# A minibinder against lancelet PDIA6, one replacement at a time

The target is PDIA6, a member of the protein disulfide isomerase family, from the lancelet Branchiostoma lanceolatum. The sequence used here may cover just one domain.

Target sequence: MEITTGWFAVAFLAATVHALYGPADDVKELTAKNFKKMVVKSDEVWMVKFYSPGCAKSKKLVKEWKKAATALKGAVKVGAVDMDAHGSAAKPYKVSETPTIKVFGANKKKPTDYEGKMTAAAIEEAGMMAALMAGKFEL

The binder is a 63-residue minibinder that presents two helices to the target.

Starting design: SDGRRRFIRDFRAGLKEEVAAVKALMAFVAEEPGEATDEDRRRLERRKTEVVRKIRVLRRLEA

Computed backbone of the complex, before any changes:
Amino acid sequence: MEITTGWFAVAFLAATVHALYGPADDVKELTAKNFKKMVVKSDEVWMVKFYSPGCAKSKKLVKEWKKAATALKGAVKVGAVDMDAHGSAAKPYKVSETPTIKVFGANKKKPTDYEGKMTAAAIEEAGMMAALMAGKFEL
Amino acid sequence: SDGRRRFIRDFRAGLKEEVAAVKALMAFVAEEPGEATDEDRRRLERRKTEVVRKIRVLRRLEA
Repeated sequence: MEITTGWFAVAFLAATVHALYGPADDVKELTAKNFKKMVVKSDEVWMVKFYSPGCAKSKKLVKEWKKAATALKGAVKVGAVDMDAHGSAAKPYKVSETPTIKVFGANKKKPTDYEGKMTAAAIEEAGMMAALMAGKFEL
Repeated sequence: SDGRRRFIRDFRAGLKEEVAAVKALMAFVAEEPGEATDEDRRRLERRKTEVVRKIRVLRRLEA
């Protein structure tokens, strides 16, 4: 009786710890299997955070990243890659630390590093400018 | 209303000109870094911020 209830509680907690971004978020969780199709072969501008679930800096960024994704909806796609689970997706881009934010604009083979403030407003500004410069967002 | 539509149209037109000016300044700074002054770079950052703010306003007006 109690074991069944404990099983659901344990499974729920484990899923919560592994999934920082859910389907209700405007952040797309990217995997090694879907990265090329979703980001590289896309005509959309992407901002991608490469993170580790156990990294304190990565955890502190979660709320701001979600806010930026919502603000950029319709202009810039926003994603996240769990480096512990899907780090092979990051190999072409030489990601050496977490969090690292890359901007995939017009040239998907040469994304740029985002080195601004880790706030939703600054991230939104960078994303919007990238979309405008790539010609993928029209007024 | 017709007044609202006219305001949005004029706002968008002005914003398009501001975006074009920001793009031109970004190109200048990128292509001629030795000619771009610290004031040019500060002005660029201010203009980027203002353009993004105005895009946010426009998107709210059209929502």

The site consists of a helical stretch of the target from A121 to M133, the tail ending in F137, E138 and L139, and a neighboring turn from A71 to A75. Below, residues numbered 71 or higher are always the target's, and lower numbers are the binder's.

Nothing here is measured in a lab: the structures and the outcomes are all computed predictions. Each step modifies the reference, meaning the best design so far, and is compared with it. The starting design is the first reference.

## Helix 1 and its neighbors on the target

Step 1 is R12W, on helix 1, where the binder's arginine lies against the target's last residue, L139. The variant is predicted to bind much worse, and the reference stays. The tryptophan touches both E138 and L139, but the binder's K23 loses its hydrogen bond to the L132 backbone, and I55 loses contact with M128. A bulky ring at this edge may disturb the seating of both helices.

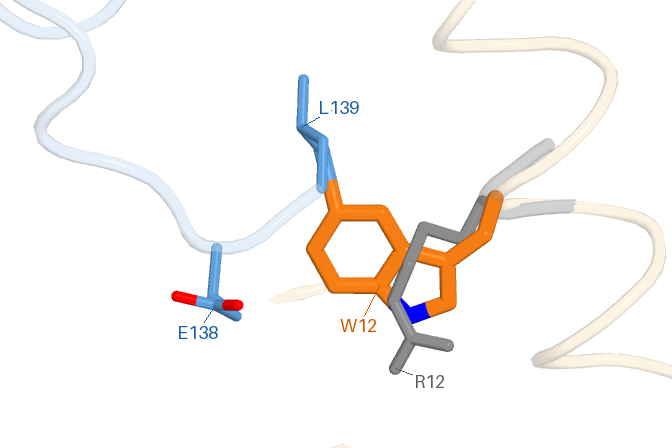
R12W beside target E138 and L139, with the old binder laid onto the new pose; in close-ups the old side chain is gray, the new one orange and target residues blue. Here and below, any dashes link polar atoms that lie close in one sampled model; a bond that most other predictions lack is treated as absent in the text.

Step 2, M26E, changes a methionine farther along helix 1 that rests on the target's M133. Benchmarked against the reference, it ranks far lower for predicted binding and is dropped. No reliable bound arrangement emerges. A likely reason is that a carboxylate is costly to shield from water against a greasy methionine.

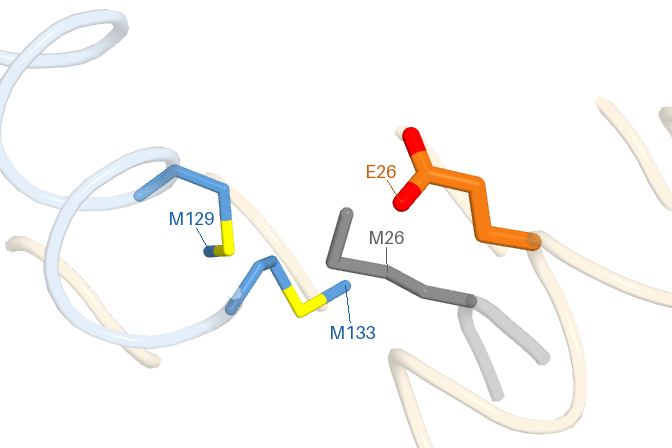
M26E with target M129 and M133.

Step 3 is R12W+T49R, altering the arginine next to L139 and a helix 2 threonine that hydrogen-bonds to the target's E125. The modelled grip on the target loosens sharply, so neither replacement is kept. The binder's placement is too uncertain to read contacts from. Since R12W does badly alone, this says little about T49R.

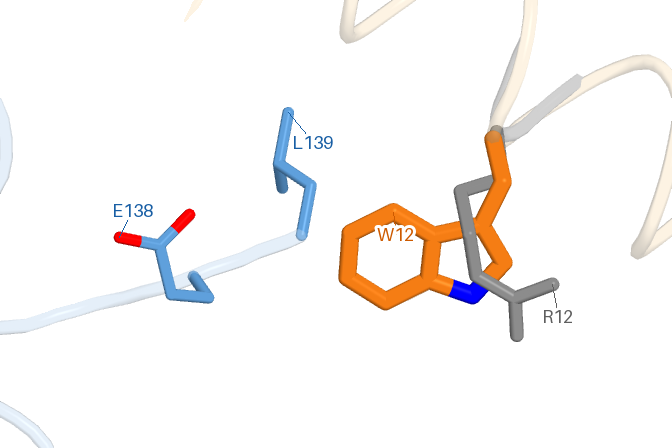
R12W near target E138 and L139, with the variant laid onto the earlier design's pose.

Step 4, R12K, swaps the arginine against L139 for the other long, positive side chain. Predicted affinity is roughly maintained, and the reference is unchanged. The lysine only grazes L139, which suggests that close contact matters little here and that a flexible, water-friendly residue is enough.

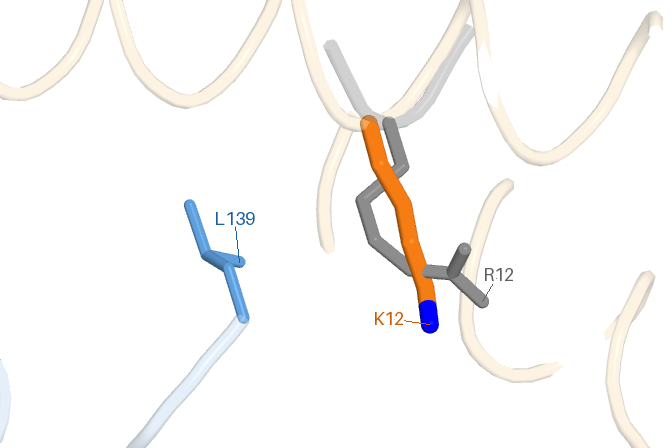
R12K with target L139.

## Helix 2 along the target helix and turn

Step 5 is R56F+R59K. The binder's R56 forms a salt bridge with E124, while R59 hydrogen-bonds to the backbone of A71 and K73. The computed result is a loss of binding, and the pair is set aside. F56 lies against A71, E124 and M128 but cannot make a salt bridge, and K59 hardly reaches the turn. Arginine's broad tip may bridge backbone carbonyls better than lysine's single amine, though either replacement could be responsible.

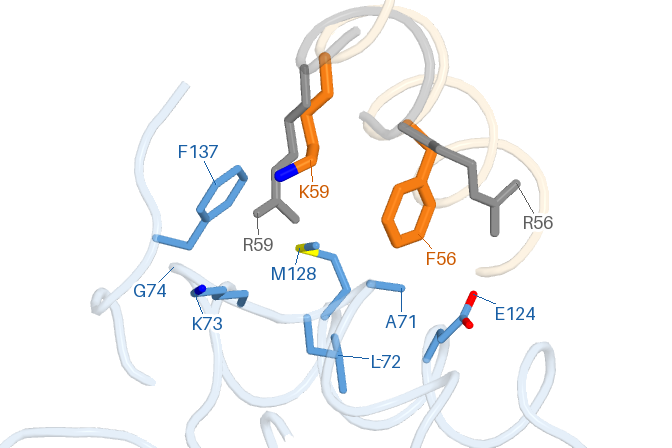
R56F+R59K with the target's A71 to G74 turn, E124, M128 and F137.

Step 6, K48Y, replaces a helix 2 lysine that leans on the target's M129. The variant shows much poorer predicted binding and is discarded. The tyrosine still touches M129, gaining no further partner, and the binder's T49 loses its hydrogen bond to E125. Perhaps a rigid ring cannot adapt to this surface as a flexible chain can.

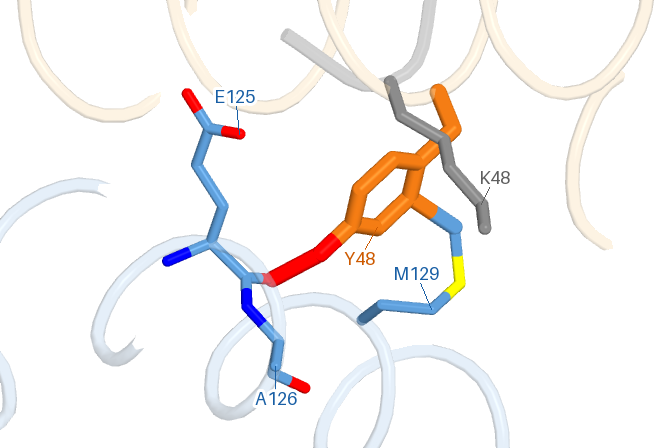
K48Y with target E125, A126 and M129.

Step 7 takes T49R alone, changing the threonine that hydrogen-bonds to E125. This variant is expected to bind about as well as the reference, which stays. The arginine makes no salt bridge with E125 and just brushes M129. Meanwhile, the binder's K23 trades its backbone hydrogen bond at L132 for one at F137, and K48 reaches L132. The original hydrogen bonds from T49 and K23 thus seem replaceable.

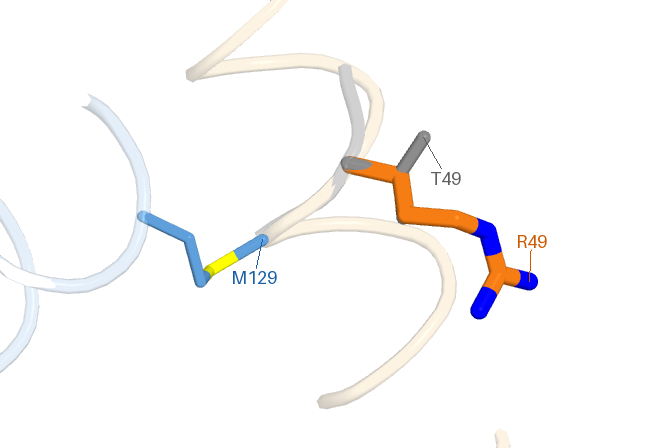
T49R with target M129, the old binder laid onto the new pose.

Step 8 is V52M+R59S. The valine sits among E125, M128 and M129 in the middle of the site, and the arginine holds the backbone of the turn. The pair ranks far below the reference for predicted binding and is not kept. There is no dependable model of the complex. Methionine might crowd the center, and serine is probably too short to reach the turn, but the two effects cannot be separated.

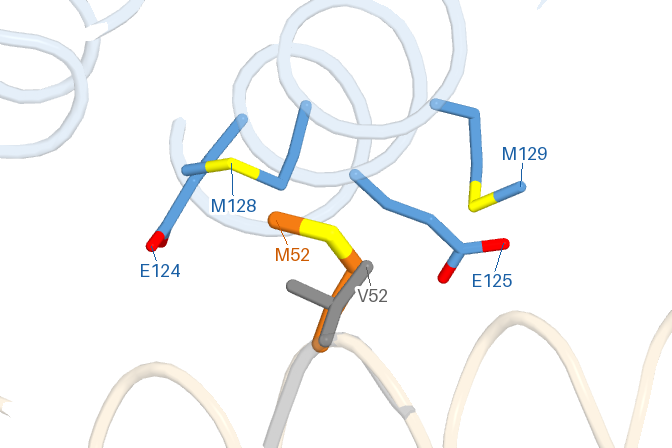
V52M with target E124, E125, M128 and M129, the variant laid onto the earlier design's pose.

## Both helices and the rim of the site

Step 9, M26R+R59A, changes the methionine on M133 and the arginine bonded to A71 and K73. The predicted grip loosens greatly, leaving the reference in place. The binder finds no convincing position. As with M26E, a charge now faces a nonpolar patch, and alanine has no side-chain hydrogen bonds to offer the turn. Either could account for the loss.

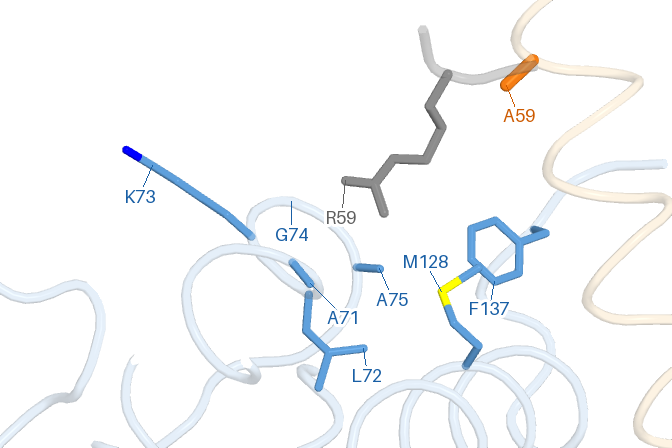
R59A with the target's A71 to A75 turn, M128 and F137.

Step 10, R12Y, returns to the arginine beside L139. Predicted affinity decreases, though less than with tryptophan, and the replacement is dropped. The tyrosine keeps the L139 contact, while K23 again loses its hydrogen bond to L132. T49R sheds that bond without penalty, so it is an incomplete explanation. Across the series, position 12 seems to prefer a flexible, positive chain to an aromatic ring.

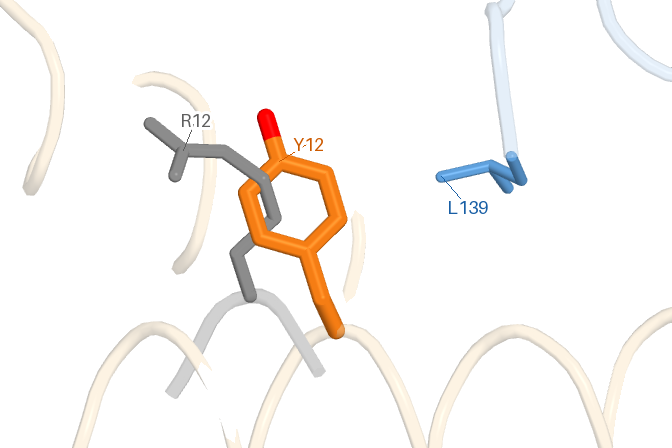
R12Y with target L139.

Step 11, E45R, reverses the charge of a helix 2 glutamate lying near the target's equally negative E125. The computed result is near parity in binding, and the reference holds. The arginine finds no lasting partner on the target. The original repulsion is probably weak, as it often is where water screens the charges.

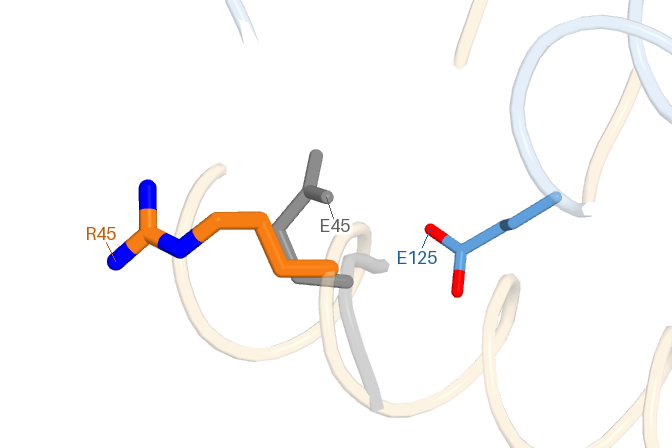
E45R with target E125.

Step 12 is L15Y+K48I, covering a helix 1 leucine against L139 and the lysine against M129. The variant shows far poorer predicted binding, and both replacements are left behind. Its pose is too doubtful to interpret. Tyrosine adds bulk and isoleucine adds a branch close to the backbone, but this step cannot tell which matters.

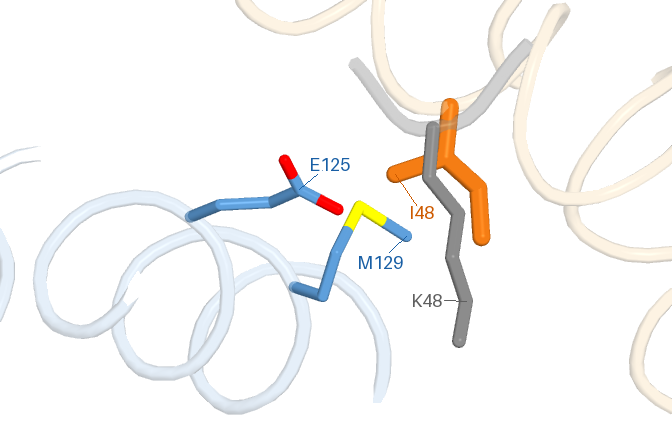
K48I with target E125 and M129, the variant laid onto the earlier design's pose.

## The methionine-rich face

Step 13, V52R, changes only the central valine that touches E125, M128 and M129. The variant is predicted to bind far worse and is set aside. No trustworthy complex is modelled, despite the nearby glutamates that might welcome a positive charge. The space by the two methionines probably suits a compact, nonpolar side chain.

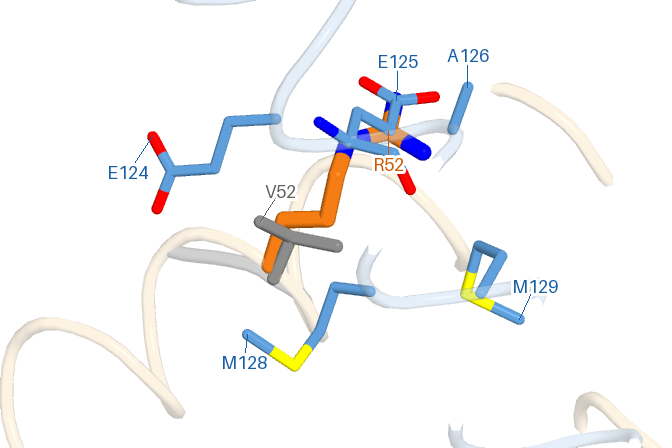
V52R with target E124, E125, A126, M128 and M129, the variant laid onto the earlier design's pose.

Step 14 is K48M, again at the lysine leaning on M129. It ranks higher for predicted binding and becomes the new reference. The methionine spans M129, L132 and M133, and the binder's R56 and R59 both gain contact with M128. Helix 1 gives up a few contacts, including R12 with L139 and V19 with L132. Methionine keeps lysine's slender flexibility without its charge, which plausibly lets it settle into a greasy patch that tyrosine fails to exploit.

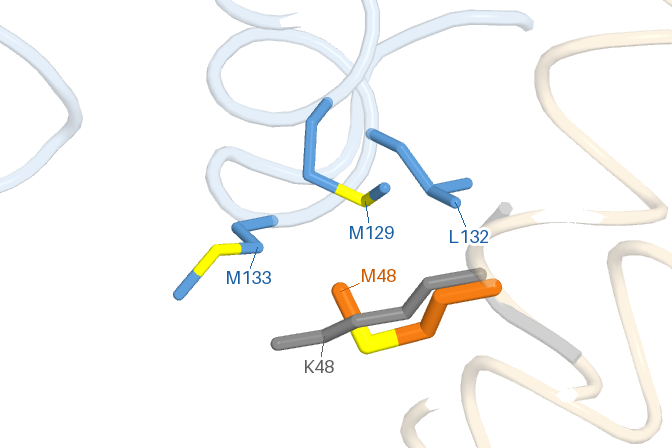
K48M with target M129, L132 and M133, the old binder laid onto the new pose.

## Around the target's tail

Step 15 adds L15Y to the K48M reference, replacing the leucine that rests on L139. The modelled grip loosens markedly, and the leucine stays. The tyrosine loses L139 and only skims F137. New polar contacts, including a salt bridge from the binder's R53 to E125, do not compensate. Leucine's shape seems better matched to the tail, and L15Y may be enough to explain step 12.

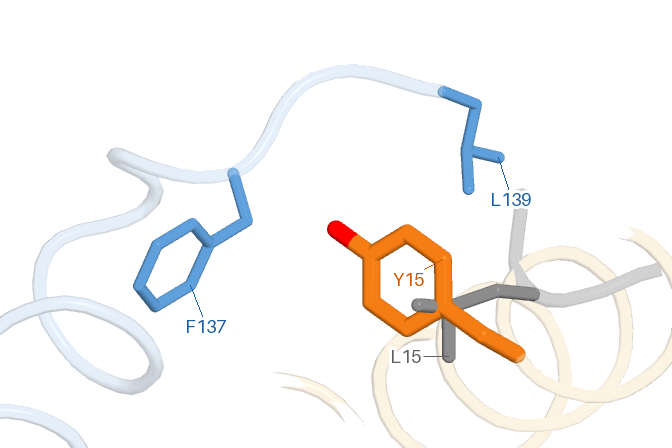
L15Y with target F137 and L139.

Step 16, I55L, concerns a helix 2 isoleucine that now touches M128 and F137. Predicted affinity increases, and K48M+I55L becomes the reference. The leucine keeps only F137, while the binder's K16 gains a hydrogen bond to the L139 backbone. Moving the branch one carbon outward may let the tail settle better, and leucine also favors helices more than isoleucine does.

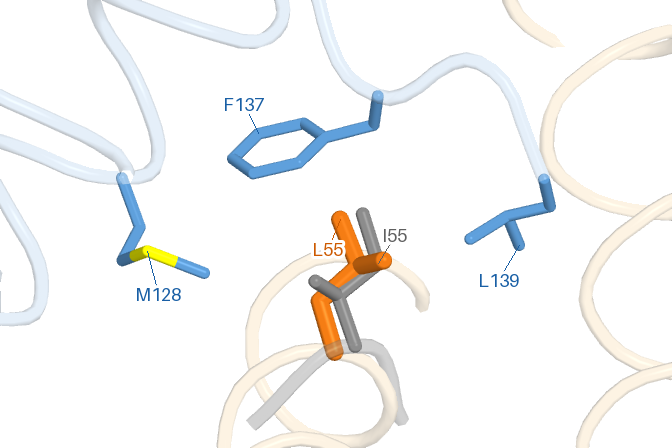
I55L with target M128, F137 and L139.

Step 17, L55F, enlarges that leucine beside F137. The computed result is a large loss of binding, so L55 is retained. The phenylalanine touches more of the target, reaching M128, F137 and L139, but K23 loses the backbone hydrogen bonds it has by now formed with G135 and K136. The ring may push the tail out of position. Extra contact need not mean a better fit.

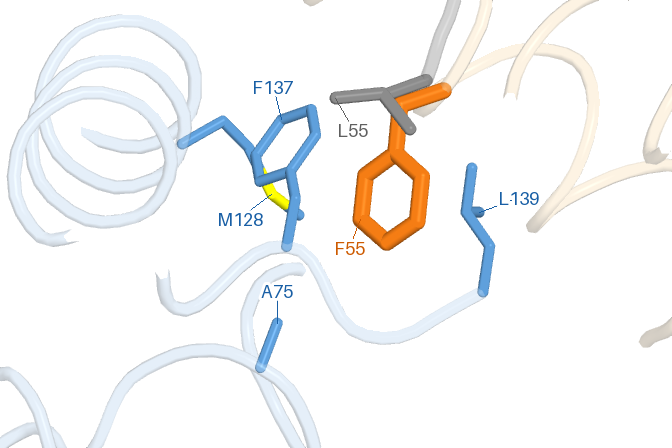
L55F with target A75, M128, F137 and L139.

Step 18 is V19L+R56M. The helix 1 valine is only just in reach of L132, F137 and L139, and the arginine lies along E124, E125 and M128, with a salt bridge to E124. The variant shows better predicted binding and becomes the reference. L19 sits against F137 and L139, while M56 keeps the arginine's three neighbors without the salt bridge. K23 moves its backbone hydrogen bonding to F137, and V52 gains L132. Leucine may fill a gap and methionine may suit M128, but neither is tested alone.

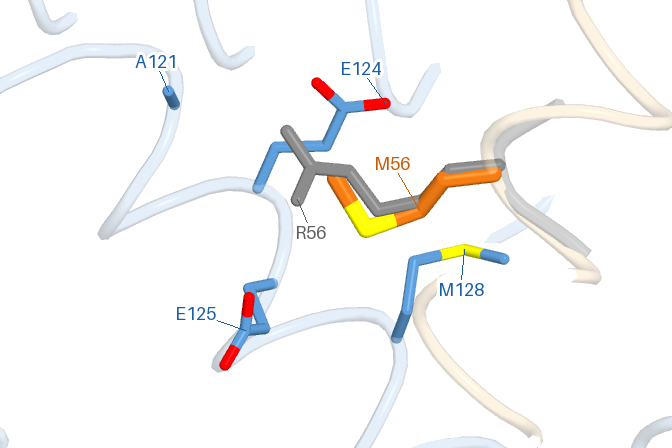
R56M with target A121, E124, E125 and M128.

## The assembled interface

The best design overall is V19L+K48M+I55L+R56M. It is predicted to bind far better than the starting design, and its interface is modelled with confidence.

Final design: SDGRRRFIRDFRAGLKEELAAVKALMAFVAEEPGEATDEDRRRLERRMTEVVRKLMVLRRLEA

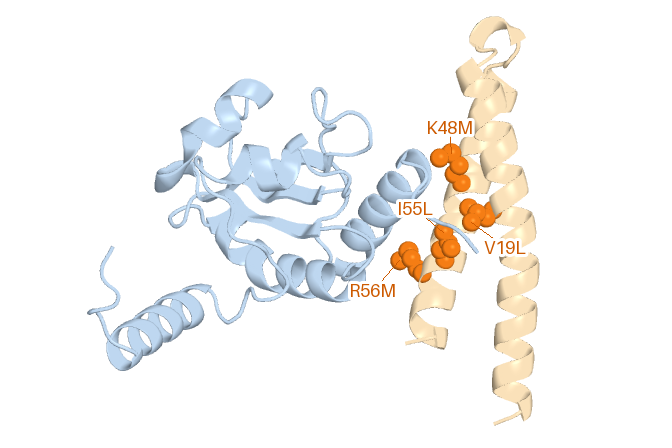
The whole final complex, with the target pale blue, the binder pale orange and the side chains that differ from the start as orange spheres.

## What this target wants

The predictions favor a nonpolar, adaptable surface over the target's M128, M129, L132 and M133. The binder supplies it with methionines at 26 and 48 and a compact valine at 52. Methionine also fits at 56, where the salt bridge to E124 appears dispensable.

At the tail, the predictions favor leucines: L15 against L139, L55 against F137 and L19 against both. The support for L19 and M56 comes only from their combination.

Polar contacts ring this core. The binder's K16 and K23 hydrogen-bond to the tail's backbone, K23 pairs with E138, and R53 pairs with E125. R59 holds the backbone of A71 and K73 and looks worth keeping, although it is only ever changed alongside another position. Arginine or lysine serves at 12, and arginine at 45 or 49 makes little difference.

The predictions disfavor charge at 26 and 52, and the aromatic rings tried at 12, 15, 48 and 55. For this site, they point to leucine and methionine ahead of sheer bulk.